# Designing an antibody Fv against ZapA

The target is ZapA, a Z ring-associated protein from Pseudomonadota: MSNKEILTLKIMTKEISIACPEEDKAGLIVAAEILNSKIASIPDKANALILASLDLAFQSTQQTSGEMVNPDLTHEIANLISHVDQSLQD

The starting Fv has a heavy chain (HC) and a light chain (LC): VH: QVQLQQSGPGLVKPSQTLSLTCGISGDSITNSNNKWNWLRQSPSRGLEWLGRTYYLFQWLNDYAVSMKSRITINPDTSRNQFSLQLNSVTPEDTAVYYCARIYVAFGPGSILGFDVWGRGTLVTVSS VL: QSVLTQPPSASGTPGQRVTISCSGSSSNIGSRLVNWYQQVPGKPPKLLIYYNSKRPSGVSDRFSGSKSGTSASLAISGLQSEDEADYYCEALEDGYITGVFGGGTKLTVL

A model of the two together, with the target as the first chain:
């Protein structure tokens, strides 16, 4: 059994603590910094996550090899878009 | 591969505006994975980040807090280049100025460091 | 007045292992990623290490990076005369993607 450790990440000035296997820590730290880099300069902070999510979704449609589509990824993108729309209606 | 080509005058008088240009080859200035930066280096201040511009569905800028009142960085998409304007210069602004790229992508290849640099332009602020 | 503190100089002889330190705080090295740059005199900086310890393509495995707590370290094994250069650490800073640079370390190969 891999031991889980607590990893504290900073995203949009918020601290998030997650439990993860030791081998995932380095990759999650890099992922958080990539996300922060996409978010940090966006002037509309209320929409910063929306624009970063749109960038991710747009890039996934541009970087996918020709005719190969991953159904799980498509599902995840659709769920993310729906979640963001609900957040905006508050 | 991405390359950066700097140009601009090397001598500027005090109180005038320093203007430099950085040309980009090997990628588009509007590729949202690229962040286009200006830095400078002097014996007294070392390496110093000044600001950047990049495109993410709209043009975005970040400027160092110390520079915000004097600095402007503008893209020129038709020429695939970006500029630095620094107003009201003093001799303390004498430095070698660099343009540099940070590449940030979702997925492999992200570096989050200045991986491509221009060759540098010495700018002397002197009467 | 650099937020990141490096020794101003370091030296070694060919074949030795040299380390260059970079001391910071919890708001940078302690919680964020560290990069290292090599600058040969008269040239722009060149990315040497990113993500604390990764090497870009073309960088010799004689260079290694690590960090512990609020300090980072660059190690150069098998020192060679072409390693004579200035070395800068850079760390990301809380709340932004802007890096802060160390003051630089001039490495002399004796």
């Amino acid at each position: 059994m891999s031991n889980k450790e607590i990893l504290t990440l900073k995203i949009m000035t918020k601290e998030i603590s997650i439990a993860c296997p030791e081998e995932d820590k380095a990759g999650l730290i890099v992922a958080a910094e990539i996300l922060n880099s996409k978010i940090a300069s966006i002037p509309d902070k209320a929409n910063a996550l929306i624009l970063a999510s749109l960038d991710l979704a747009f890039q996934s449609t541009q970087q996918t090899s020709g005719e190969m589509v991953n159904p799980d990824l498509t599902h995840e993108i659709a769920n993310l878009i729906s979640h963001v729309d609900q957040s905006l209606q508050d | 591969q991405v390359q950066l080509q700097q140009s601009g005058p090397g001598l500027v008088k005090p109180s005038q505006t320093l203007s430099l240009t950085c040309g980009i080859s090997g990628d588009s200035i509007t590729n949202s994975n690229n962040k286009w930066n200006w830095l400078r280096q002097s014996p007294s201040r070392g390496l110093e980040w000044l600001g950047r511009t990049y495109y993410l569905f709209q043009w975005l800028n970040d400027y160092a807090v110390s520079m915000k009142s004097r600095i402007t960085i503008n893209p020129d998409t038709s020429r695939n280049q970006f500029s630095l304007q620094l107003n009201s210069v003093t001799p303390e602004d004498t430095a070698v100025y660099y343009c540099a790229r940070i590449y940030v992508a979702f997925g492999p290849g992200s570096i989050l460091g200045f991986d491509v640099w221009g060759r540098g332009t010495l700018v002397t602020v002197s009467s | 007045q650099s937020v990141l503190t490096q020794p101003p100089s370091a030296s070694g002889t060919p074949g030795q292992r040299v380390t260059i330190s970079c001391s910071g705080s919890s708001s940078n090295i302690g919680s964020r990623l560290v990069n290292w740059y090599q600058q040969v005199p008269g040239k722009p900086p060149k990315l040497l290490i990113y993500y604390n310890s990764k090497r870009p393509s073309g960088v010799s495995d004689r260079f290694s990076g690590s960090k512990s707590g609020t300090s980072a370290s660059l190690a150069i094994s098998g020192l060679q005369s072409e390693d004579e250069a200035d070395y800068y650490c850079e760390a990301l800073e809380d709340g932004y993607i802007t890096g802060v640079f160390g003051g630089g370390t001039k490495l002399t190969v004796l």

The site is mostly helical, comprising ZapA I29 to I39, the loop from A40 to P43, and a second helical stretch from L51 to S60. HC V104, F106 and L112 of CDR-H3 gather around ZapA I34, while CDR-H2 covers the loop and places HC F57 against the second stretch. The LC lies mainly over ZapA V30 and E33. Numbering is sequential along each chain and follows no antibody scheme.

All structures here are computed, and each outcome reflects a predicted interface ranking rather than a measured affinity. Each trial is made from, and compared with, the best design so far, called the parent sequence.

Trial 1. HC A105H with LC L92A ranks worse. In the parent sequence, HC A105 in CDR-H3 only grazes ZapA I34, and LC L92 in CDR-L3 rests against ZapA E33. The variant cannot be placed reliably on the target, so its contacts are unknown. Histidine may crowd a space suited to alanine, or trimming the leucine may remove support, but the trial cannot separate these effects.

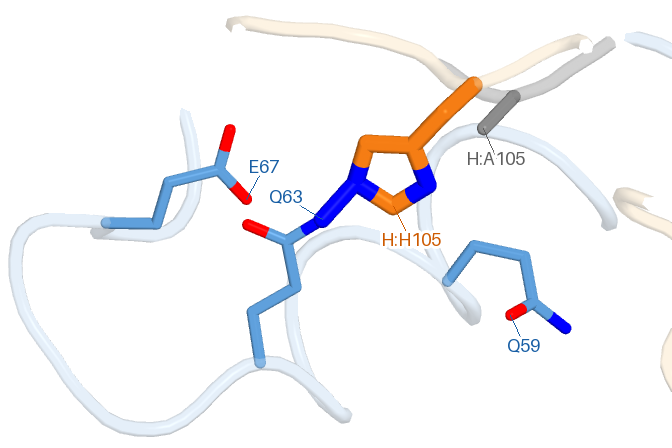
HC A105H is shown with ZapA Q59, Q63 and E67, with the old side chain gray, the new one orange and target residues blue. Throughout, dashed lines are the polar contacts of just the one model drawn; the text counts only contacts that most of the models share.

Trial 2. LC Y51L leaves the ranking about the same. Leucine at this CDR-L2 position lies against ZapA V30, as tyrosine does, although LC L33 loses its packing with ZapA I29 and V30. An aliphatic side chain seems able to cover the valine about as well as a ring. With nothing gained, the tyrosine stays.

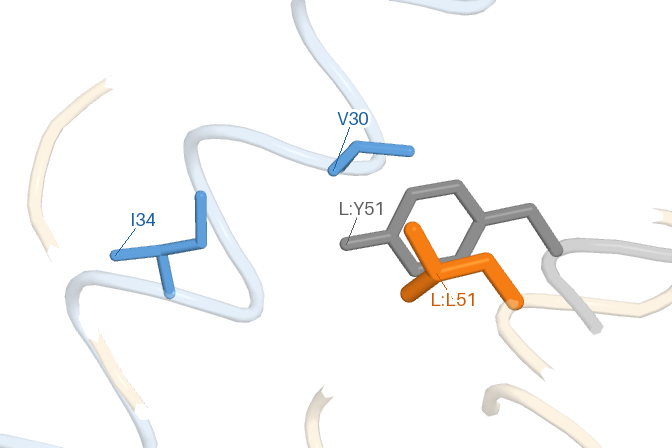
LC Y51L is shown with ZapA V30 and I34.

Trial 3. The combination of LC R32I and LC D94E is disfavored by the calculation. Both original residues form salt bridges, LC R32 from CDR-L1 to ZapA E33 and LC D94 from CDR-L3 to ZapA K10. Isoleucine cannot make the first, while glutamate keeps the charge for the second but carries it one methylene farther out. Either change could be costly, and the variant has no dependable binding geometry to distinguish them.

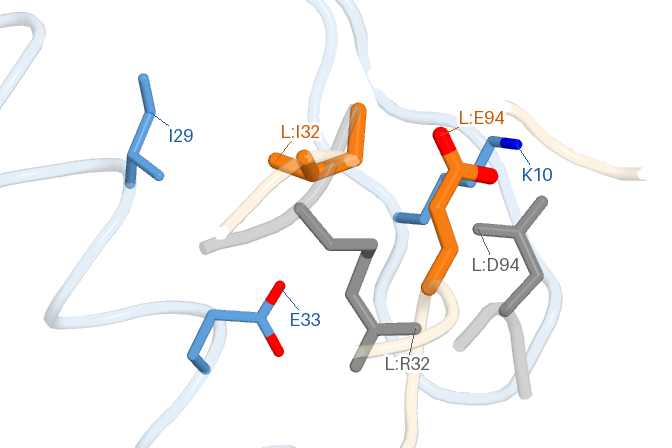
LC R32I and LC D94E are overlaid on the parent pose, with ZapA K10, I29 and E33.

Trial 4. HC L60V with LC S31E ranks about level with the parent sequence. HC L60 in CDR-H2 spans ZapA S41, I42 and P43, whereas the shorter valine reaches only the proline. In CDR-L1, LC S31 brushes ZapA K10 and E33, and the glutamate brushes only the latter. HC V104 also loses its packing against ZapA I34. Full coverage of the loop by this leucine appears dispensable, but neither mutation is kept.

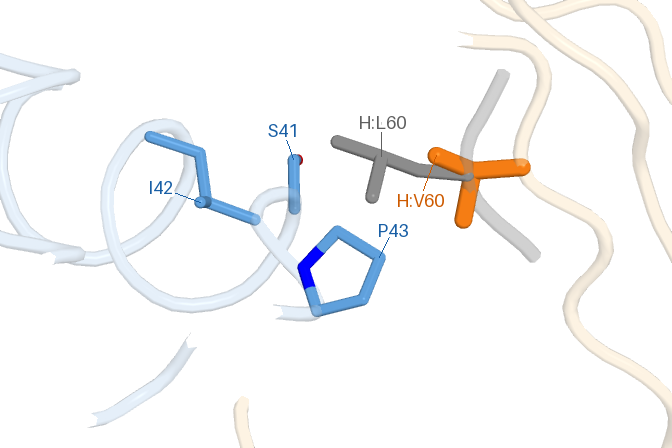
HC L60V is shown with ZapA S41, I42 and P43.

Trial 5. HC F57A ranks worse. The phenylalanine extends from CDR-H2 to lie against ZapA L54, D55 and F58, where the leucine and the aromatic ring offer natural hydrophobic partners. The alanine variant has no trustworthy placement, and the likely explanation is that a methyl group cannot cover this surface.

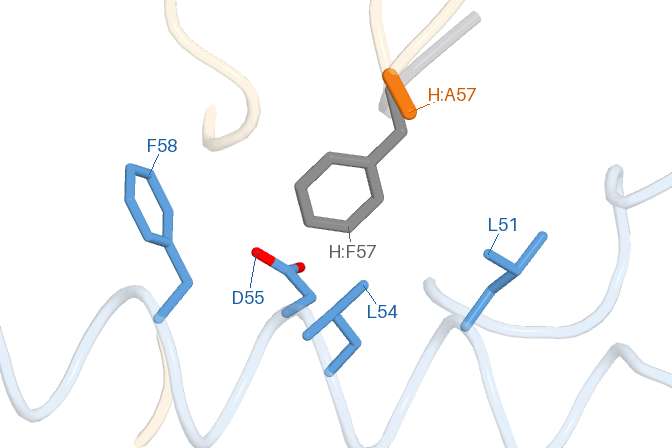
HC F57A is overlaid on the parent pose, with ZapA L51, L54, D55 and F58.

Trial 6. HC F106T is disfavored. In the parent sequence, this CDR-H3 ring bridges both helical stretches, touching ZapA I34 and K38 in one and D55 and L56 in the other. Threonine is probably too short and too polar to fill that space, though the variant's pose is too uncertain to inspect.

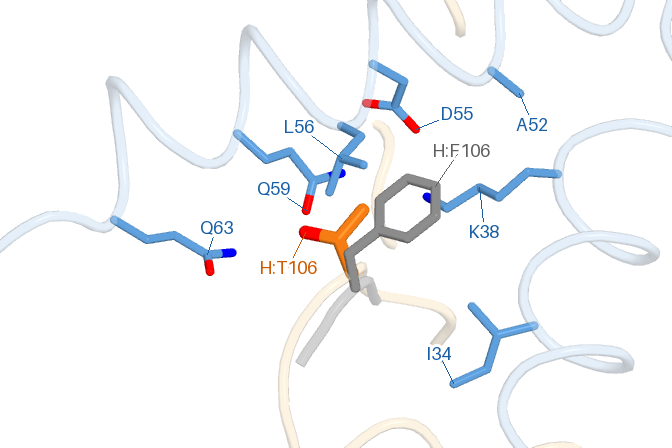
HC F106T is overlaid on the parent pose, with ZapA residues including I34, K38, D55 and L56.

Trial 7. With LC I97Q, the ranking is essentially unchanged. The CDR-L3 isoleucine makes only glancing contact with ZapA A40, and glutamine forms a hydrogen bond to that residue's backbone. The bond may do little more than repay the cost of taking polar groups out of water. The mutation is not carried forward.

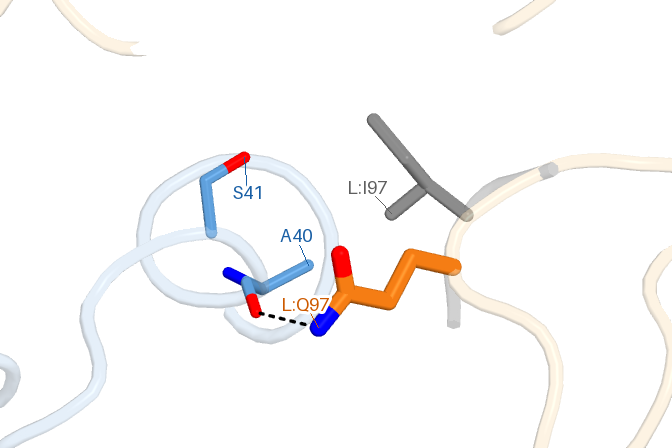
LC I97Q is shown with ZapA A40 and S41, the parent Fv overlaid on the new pose.

Trial 8. HC L112Y ranks worse than the parent sequence. This CDR-H3 leucine sits against ZapA E33 and I34. Tyrosine is longer, has a rigid ring and ends in a hydroxyl, so it may not fit so close to the helix. That remains an inference, because the prediction finds no convincing arrangement for the variant.

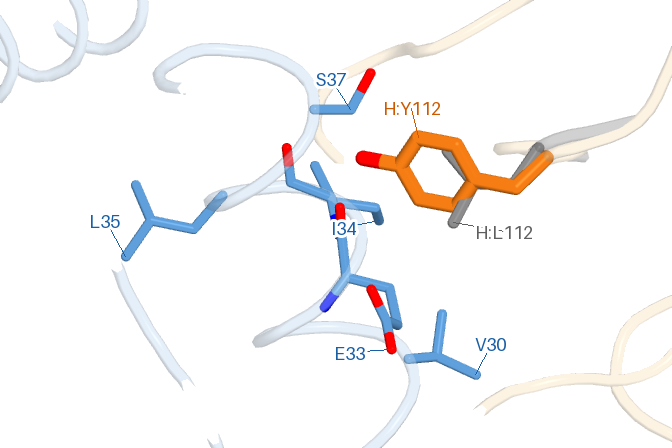
HC L112Y is overlaid on the parent pose, with ZapA V30, E33, I34, L35 and S37.

Trial 9. HC V104A is disfavored by the calculation. The CDR-H3 valine nestles among ZapA I34, S37 and K38, and its backbone hydrogen-bonds to that lysine. The variant's contacts cannot be read with confidence. Since alanine could in principle keep a backbone bond, the missing branched side chain is the more likely cause.

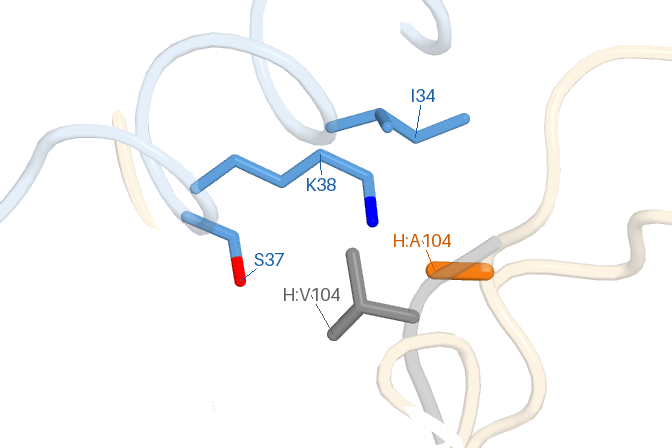
HC V104A is shown with ZapA I34, S37 and K38.

Trial 10. LC L92N makes no appreciable difference and is not kept. The leucine's packing against ZapA E33 dwindles to a light touch with asparagine, so that contact seems to matter little. This points toward HC A105H as the problem in trial 1, although alanine at LC 92 has not been tested alone.

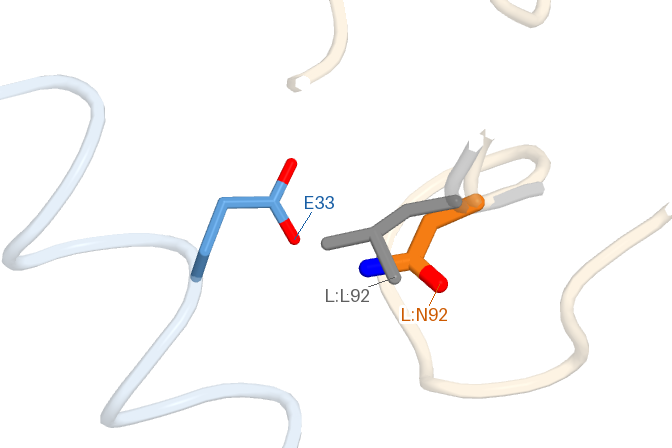
LC L92N is shown with ZapA E33.

Trial 11. LC G95I ranks about the same as the parent sequence. The CDR-L3 glycine has no persistent target contact, while isoleucine reaches ZapA N36. There is evidently room for a side chain, but a hydrophobic group may gain little against a polar amide. The glycine stays.

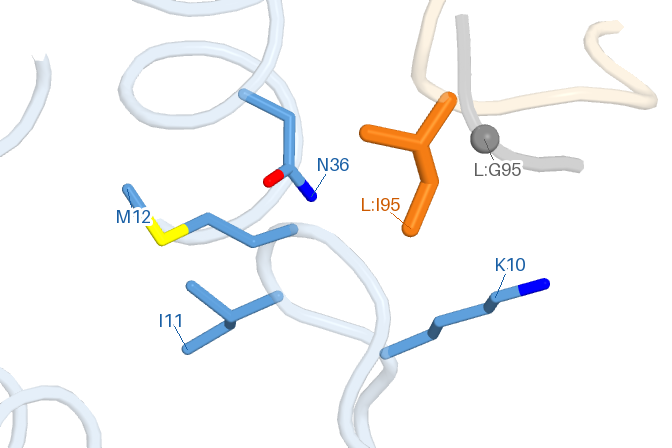
LC G95I is shown with ZapA K10, I11, M12 and N36.

Trial 12. Together, HC K35Y and HC Y54F are roughly neutral. HC K35 in CDR-H1 hydrogen-bonds to the side chain and backbone of ZapA S37, and its replacement instead touches and hydrogen-bonds to ZapA S41. In CDR-H2, HC Y54F keeps the ring against that same serine but gives up the hydroxyl's bond. Packing is also lost between HC V104 and ZapA S37, and between LC L92 and ZapA E33. The new tyrosine may compensate for the old one, and neither mutation is retained.

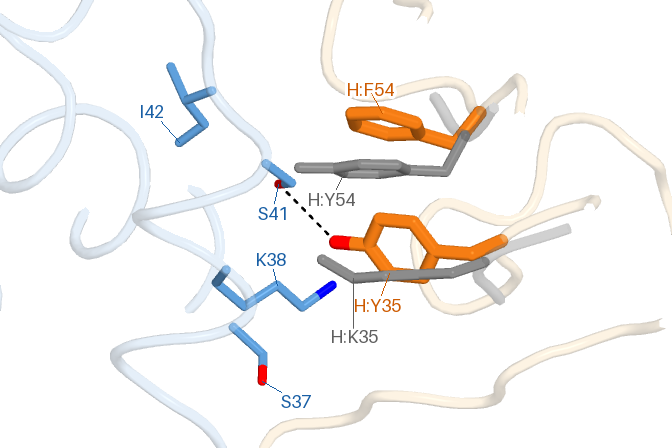
HC K35Y and HC Y54F are shown with ZapA S37, K38, S41 and I42.

Trial 13. HC Y54R ranks better and enters the parent sequence. The tyrosine's contacts with ZapA S41 give way to hydrogen bonds from arginine to the backbone of ZapA K38 and A40, where the helix runs into the loop. Carbonyls at the C-terminal end of a helix often lack partners, so a long, positively charged donor plausibly suits this spot. The gain comes despite lost packing of HC F106 with ZapA I34 and of LC L33 with ZapA I29.

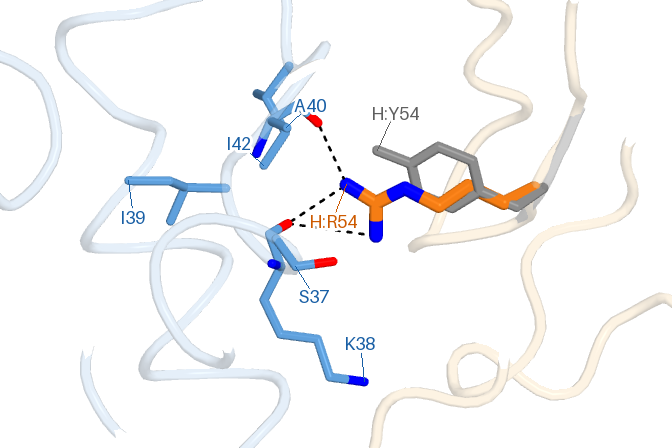
HC Y54R is shown with ZapA S37, K38, I39, A40 and I42, the earlier Fv overlaid on the new pose.

Trial 14. HC I111T with HC G113A ranks far better, and both are carried forward. Neither CDR-H3 position has a lasting target contact before or after, so direct interactions do not explain the gain. Elsewhere, HC N33 gains packing with ZapA Q59, HC F57 with ZapA L51, and HC F106 with ZapA A31, while HC F106 leaves ZapA K38 and HC S110 leaves ZapA I34. Alanine restricts the backbone more than glycine, and threonine is smaller and more polar than isoleucine, so the loop may settle differently. Neither mutation can be credited alone.

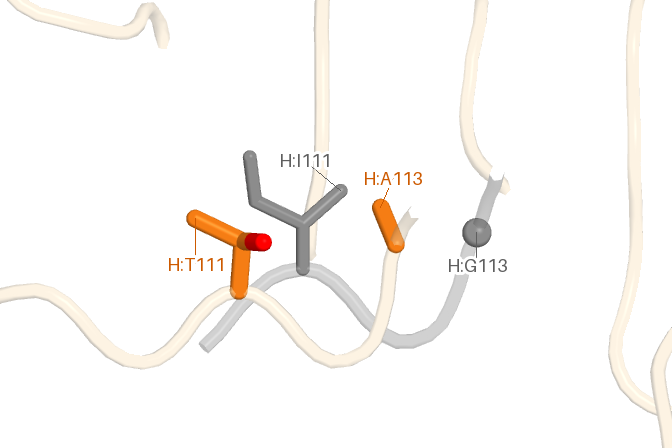
HC I111T and HC G113A are shown, with no ZapA residue near enough to draw.

Trial 15. LC G99D is favored by the calculation and is kept. Neither glycine nor aspartate at this CDR-L3 position steadily touches the target. Nearby LC Y96, however, now lies against ZapA E33 and hydrogen-bonds to ZapA E33 and N36, while HC V104 loses packing with ZapA S37 and LC R32 with ZapA E33. The aspartate probably acts indirectly, perhaps through a loop shape that presents the tyrosine to the helix.

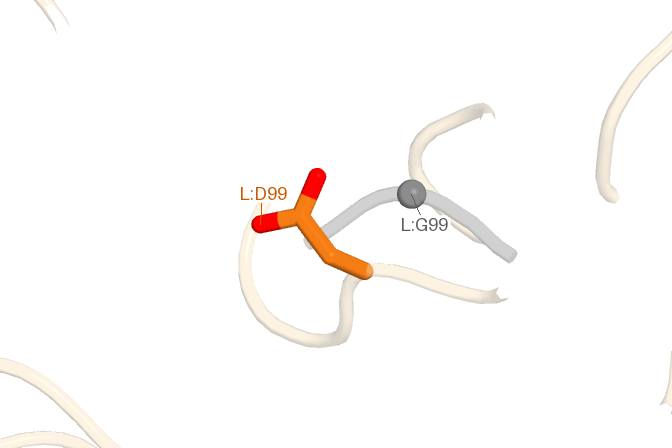
LC G99D is shown, with no ZapA residue close enough to appear.

The best design carries HC Y54R, HC I111T, HC G113A and LC G99D. It ranks far better than the start, and its predicted interface is moderately confident.

Its sequence is: VH: QVQLQQSGPGLVKPSQTLSLTCGISGDSITNSNNKWNWLRQSPSRGLEWLGRTRYLFQWLNDYAVSMKSRITINPDTSRNQFSLQLNSVTPEDTAVYYCARIYVAFGPGSTLAFDVWGRGTLVTVSS VL: QSVLTQPPSASGTPGQRVTISCSGSSSNIGSRLVNWYQQVPGKPPKLLIYYNSKRPSGVSDRFSGSKSGTSASLAISGLQSEDEADYYCEALEDGYITDVFGGGTKLTVL

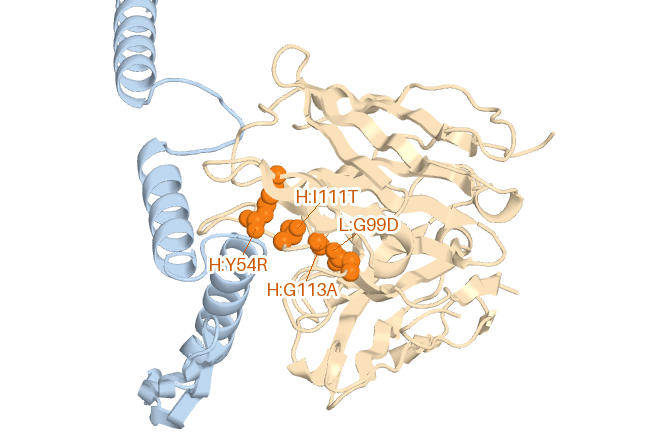
The whole final complex shows ZapA in pale blue and the Fv in pale orange, with side chains that differ from the start as orange spheres.

Against this target, the predictions favor a fitted hydrophobic center: HC V104 and L112 around ZapA I34, the ring of HC F106 against ZapA A31, I34 and L56, and that of HC F57 against ZapA L51, L54 and D55. They disfavor small replacements at HC 57, 104 and 106, and the bulkier tyrosine at HC 112. The pairs HC A105H with LC L92A, and LC R32I with LC D94E, are also disfavored, though individual blame is unresolved.

Around that center, the preferred design uses polar side chains. Arginine at HC 54 reaches the ZapA backbone at the helix end, HC S32, N33 and K35 together bond to ZapA S37, K38, D55 and Q59, and LC Y96 engages ZapA E33 and N36. Simply adding a contact from LC 95 or 97 brings no clear predicted benefit. The calculation does favor threonine at HC 111 together with alanine at HC 113, and aspartate at LC 99, which suggests that residues shaping the CDR3 loops deserve as much attention as those touching ZapA.